User: What surface of the target, a YiiD C-terminal domain-containing protein from Xanthomonadales, does this antibody Fv cover?

Target: MLRSMPPVTAMALRVEGLEADCLRLSAPLSANLNDKGCAFGGSLSGLMTLACWSLCVVELDLRGQRPDVYVQDSSVRYLAPLFDDLVAEATLMDDTDWDAMAAALATRGRARARLQAVIRLPDGRPAATLEGRFVAIAANAARPDTA

Starting design: VH: QVQLQQSGPGLVKPSGTLSLTCAVSGASISDRVYYSWVRQSPGRGLEWIGGILFSEITIYSPSLKSRVTMSVDQPKNQFSLHLTSVTAADTAVYYCARKDLYVPYWGQGTLVTVSS VL: DIQLTQSPSSLSVSVGDRVTITCRASQAISNNFAWYQQKPGKAPKLLLYAVSNLQSGVPSRFSGSGSGTDFTLTISSLQPEDFATYYCQHDLREWFFGGGTKVEIK

Advisor: It covers the end of a target helix bearing V58, L62 and R63, the following loop through G64 and R66, and a neighbouring strand with V15 and L18. Numbering is sequential along each chain, and binder residues are marked heavy or light. All structures and binding changes here are predictions, not measurements.

User: What happens with heavy R32Q + heavy L101G?

Advisor: Heavy R32, in CDR-H1, touches target M1 and makes a backbone hydrogen bond with R66, close to its like charge. Heavy L101, in CDR-H3, rests against G64 and R66. The mutant ranks far worse than the start. Glutamine keeps only the hydrogen bond, and glycine loses contact. Uncovering the target loop probably outweighs any relief of repulsion.

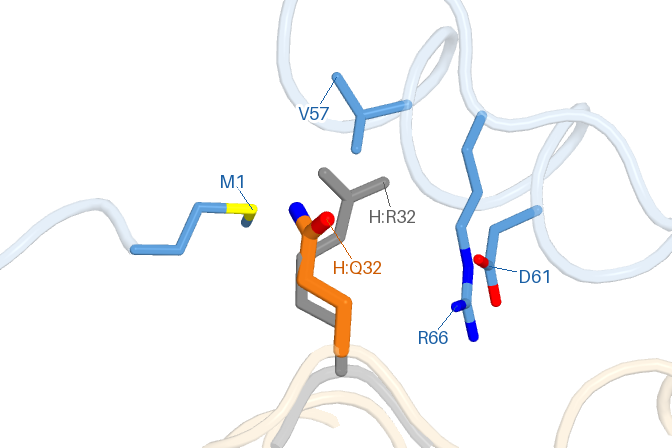
Heavy R32Q near target M1 and R66, with the old side chain gray, the new one orange and target residues blue. Throughout, dashed lines are the polar contacts of just the one model drawn; the text goes by what most predictions agree on, which may be fewer bonds.

User: And light N32Y + light L92W?

Advisor: Light N32, in CDR-L1, hydrogen-bonds to the target's L62 backbone, while light L92, in CDR-L3, lies against L62 and R63. The pair is predicted to impair binding severely. No reliable pose emerges; two large rings may crowd the helix end.

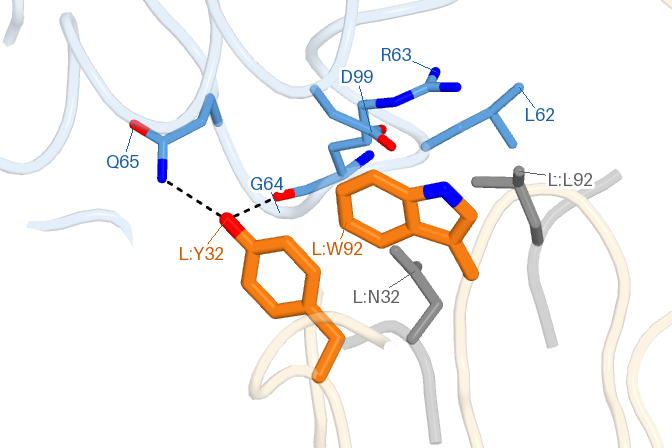
Light N32Y + light L92W beside target L62 and R63.

User: What about heavy F54L + heavy L101K?

Advisor: Heavy F54, in CDR-H2, meets target M1, V58 and D61, and heavy L101 covers the loop. This mutant ranks worse. Leucine retains only M1, lysine merely grazes G64, and light N32 loses its hydrogen bond. Contacts gained elsewhere, including a backbone bond from heavy T58 to target L18, apparently cannot repay the lost nonpolar cover.

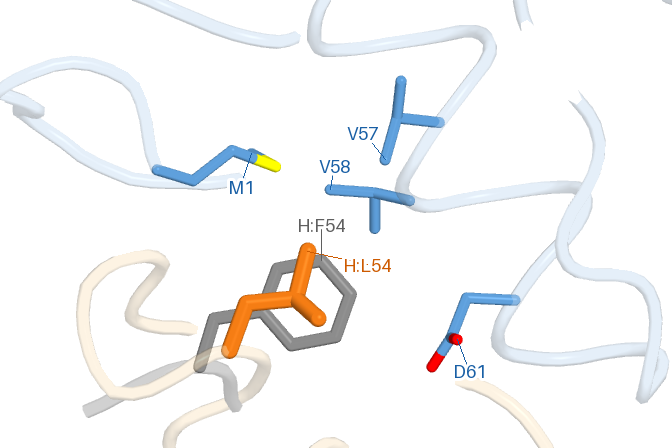
Heavy F54L with target M1, V58 and D61.

User: How does heavy R32P + light R93H fare?

Advisor: Heavy R32 sits near target R66. Light R93 touches L18 and L62 and forms salt bridges with D21 and E59, but also approaches R63. The combination is predicted to improve binding and becomes the working design. Proline keeps the backbone bond to R66. Histidine gives up the salt bridges but contacts L18, E59 and L62, hydrogen-bonding to E59. Both replacements remove a positive charge near a target arginine, which may explain the gain.

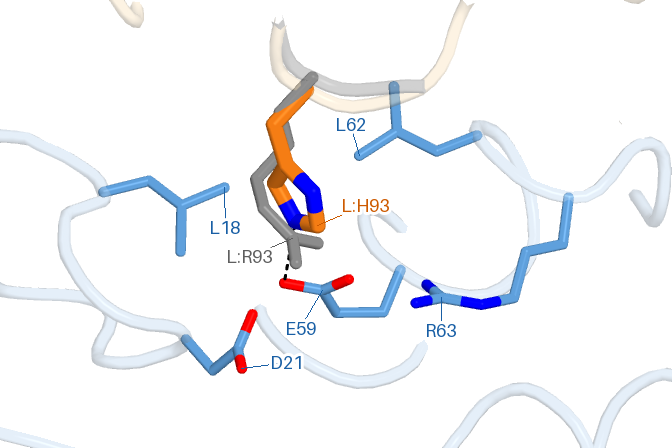
Light R93H among target L18, D21, E59, L62 and R63.

User: Next, heavy Y34W + heavy I59V + light N32K + light L92D?

Advisor: Heavy Y34, light N32 and light L92 all meet target L62, while heavy I59 has no lasting contact. The result ranks far worse than the working design and cannot be placed reliably. Charges beside a leucine could be costly, as could tryptophan's bulk, but the causes cannot be separated.

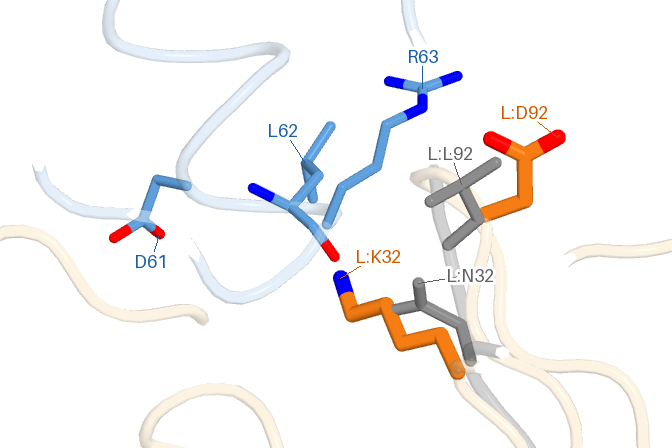
Light N32K + light L92D, laid onto the earlier design's pose, near target L62 and R63.

User: And heavy I59F + light N32H?

Advisor: Heavy I59 is free of the target, and light N32 bonds to the L62 backbone. These replacements are predicted to impair binding greatly, leaving the pose uncertain. Every larger residue so far at light 32 accompanies such a result, suggesting limited room, though the phenylalanine may contribute.

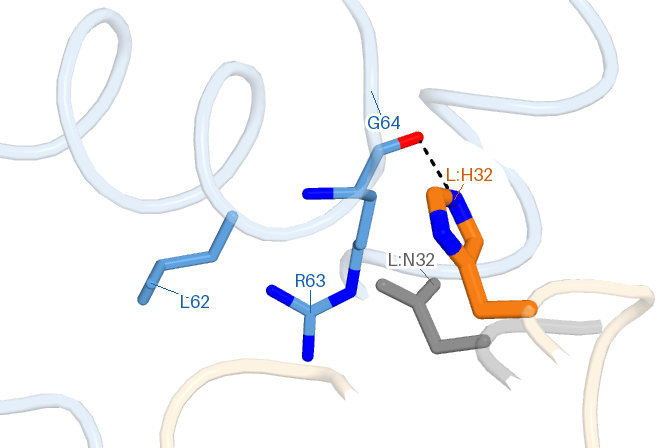
Light N32H near target L62, R63 and G64.

User: What does heavy P104V + light N32V do?

Advisor: Heavy P104 makes no regular target contact, and light N32 still has its hydrogen bond. This mutant ranks better, so both replacements enter the working design. Light V32 trades that bond for contact with target R63, where a compact nonpolar side chain plausibly fits well. Heavy V104 stays off the target, although it might influence the shape of CDR-H3.

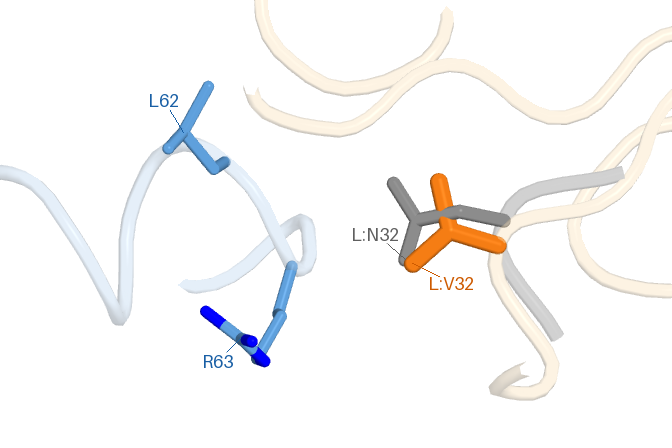
Light N32V beside target L62 and R63.

User: What about heavy Y102I + light S30T?

Advisor: Heavy Y102 hydrogen-bonds to the target's R63 backbone and touches G64; light S30 just brushes D99. The pair is predicted to impair binding. Threonine sits more firmly against D99, but isoleucine loses the tyrosine's contacts. That loss is a possible cause, though neither replacement is tested alone.

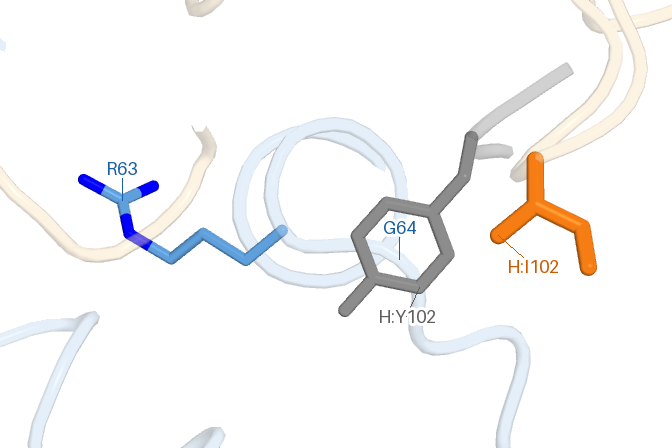
Heavy Y102I near target R63 and G64.

User: And heavy L53Y + heavy E56Y?

Advisor: In the working design, these CDR-H2 residues touch target L62 and V15, respectively. The mutant ranks far worse. Heavy Y56 keeps V15, and heavy Y53 reaches V58 and hydrogen-bonds to D61, but both it and heavy Y34 lose L62. A new polar bond seems poor payment for exposing that leucine.

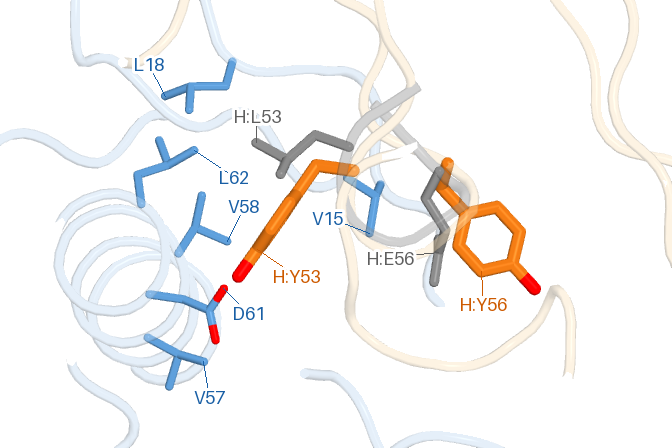
Heavy L53Y + heavy E56Y with target V15, V58, D61 and L62.

User: How about heavy D100E + heavy Y102N?

Advisor: Heavy D100 forms a salt bridge with target R66, and heavy Y102 meets R63 and G64. Predicted binding is essentially unchanged, and the working design stays. Glutamate preserves the bridge, while asparagine loses contact. Either glutamate compensates, or the tyrosine's contacts matter less than the isoleucine mutant suggests.

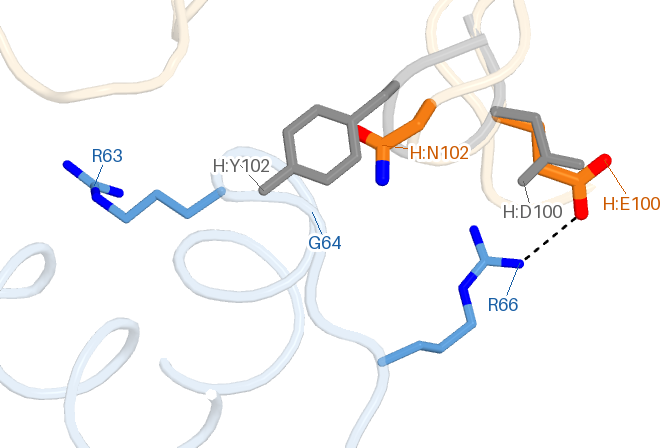
Heavy D100E + heavy Y102N near target R63, G64 and R66.

User: What happens with heavy E56Y + light L92R?

Advisor: Heavy E56 lies against target V15, and light L92 against L62 and R63. Together the replacements are predicted to impair binding sharply. Tyrosine adds contact with target L2, but arginine loses the leucine's packing and brings positive charge near R63. Heavy Y102 also loses its hydrogen bond, and light H93 lets go of E59. Repulsion is a likely factor, though heavy E56Y now appears in two poor mutants.

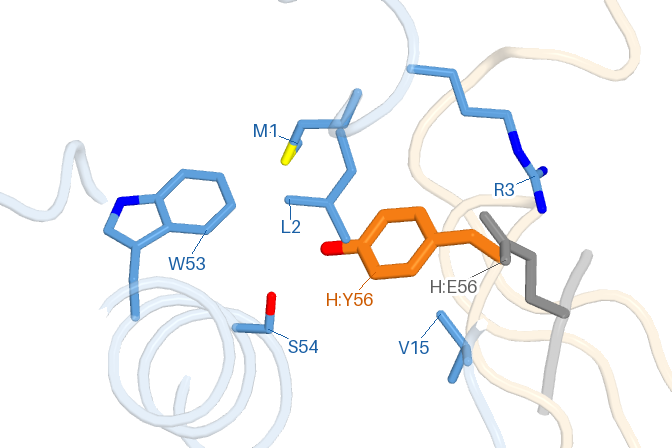
Heavy E56Y near target L2, R3 and V15.

User: And heavy P32R + light L92W?

Advisor: Heavy P32 touches target M1 and has the backbone bond to R66; light L92 leans on the helix end. This one ranks far worse, with no trustworthy pose. The starting design docks with arginine at heavy 32, so suspicion falls mainly on tryptophan, present in an earlier unplaceable mutant too.

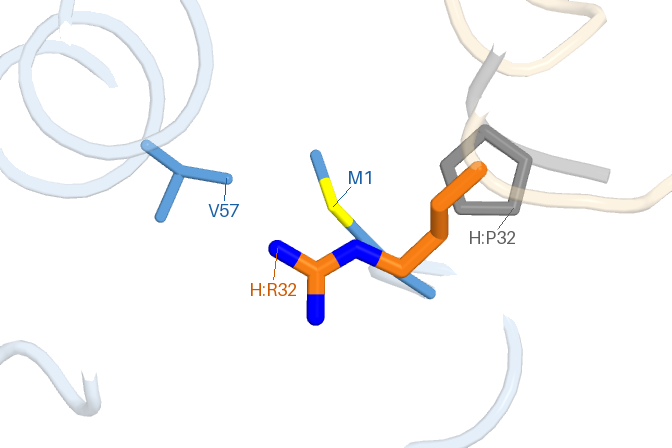
Heavy P32R near target M1 and V57.

User: What about heavy L101Y + light V32A?

Advisor: Heavy L101 covers target G64 and R66, and light V32 touches R63. The mutant is predicted to impair binding substantially. Tyrosine keeps both loop contacts and adds Q65, while alanine no longer reaches the target. Alanine may be too small, or the ring may fit awkwardly despite touching more.

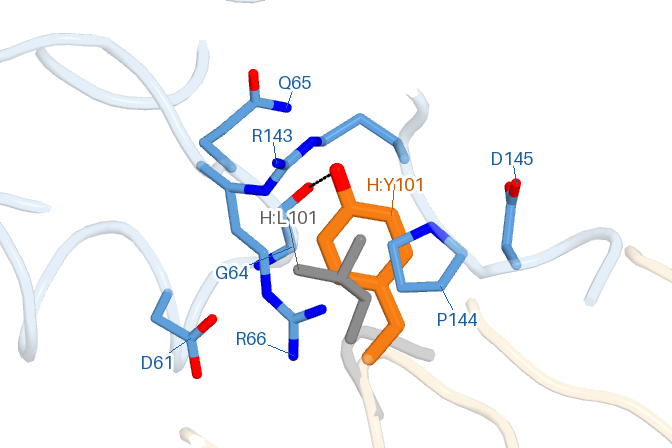
Heavy L101Y with target G64, Q65 and R66.

User: And heavy Y35D + heavy I59L + light Q55H + light E94L?

Advisor: None of the original residues touches the target consistently. The mutant ranks better and becomes the working design. Heavy L59 only skims target L18, and the others remain out of contact, so the contacts do not explain the gain.

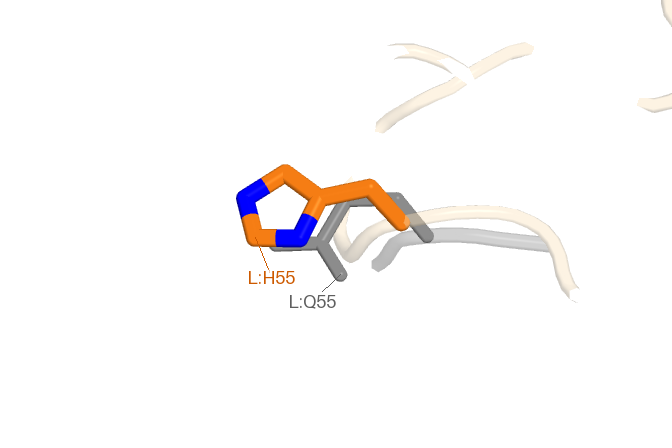
Light Q55H, with no target residue close enough to be drawn.

User: Which design is best overall, and what does this target want?

Advisor: That same mutant, which ranks far better than the start and has a confidently predicted interface. It carries heavy R32P + Y35D + I59L + P104V and light N32V + Q55H + R93H + E94L.

Final design: VH: QVQLQQSGPGLVKPSGTLSLTCAVSGASISDPVYDSWVRQSPGRGLEWIGGILFSEITLYSPSLKSRVTMSVDQPKNQFSLHLTSVTAADTAVYYCARKDLYVVYWGQGTLVTVSS VL: DIQLTQSPSSLSVSVGDRVTITCRASQAISNVFAWYQQKPGKAPKLLLYAVSNLHSGVPSRFSGSGSGTDFTLTISSLQPEDFATYYCQHDLHLWFFGGGTKVEIK

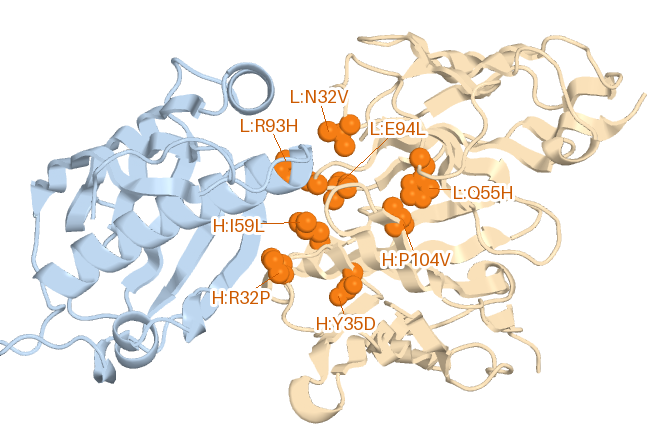
The final complex, with the target pale blue, the binder pale orange and side chains that differ from the start as orange spheres.

The predictions favor nonpolar cover around target L62 and R63, from heavy Y34, heavy L53, light L92 and a compact valine at light 32. They favor an aromatic ring at heavy 54 against V58 and D61, and leucine at heavy 101 over G64 and R66. Heavy I57 covers the strand.

Polar partners complete the modelled interface: either acidic residue at heavy 100 for target R66, heavy E56 for R3, and light H93 for E59. Heavy P32 keeps the backbone bond to R66 without a competing charge.

The predictions disfavor bulky or charged residues at light 32 and 92, tyrosines at heavy 53 and 56, and positive charge near target R63 or R66. Because every mutant combines replacements, each single-position preference remains an inference.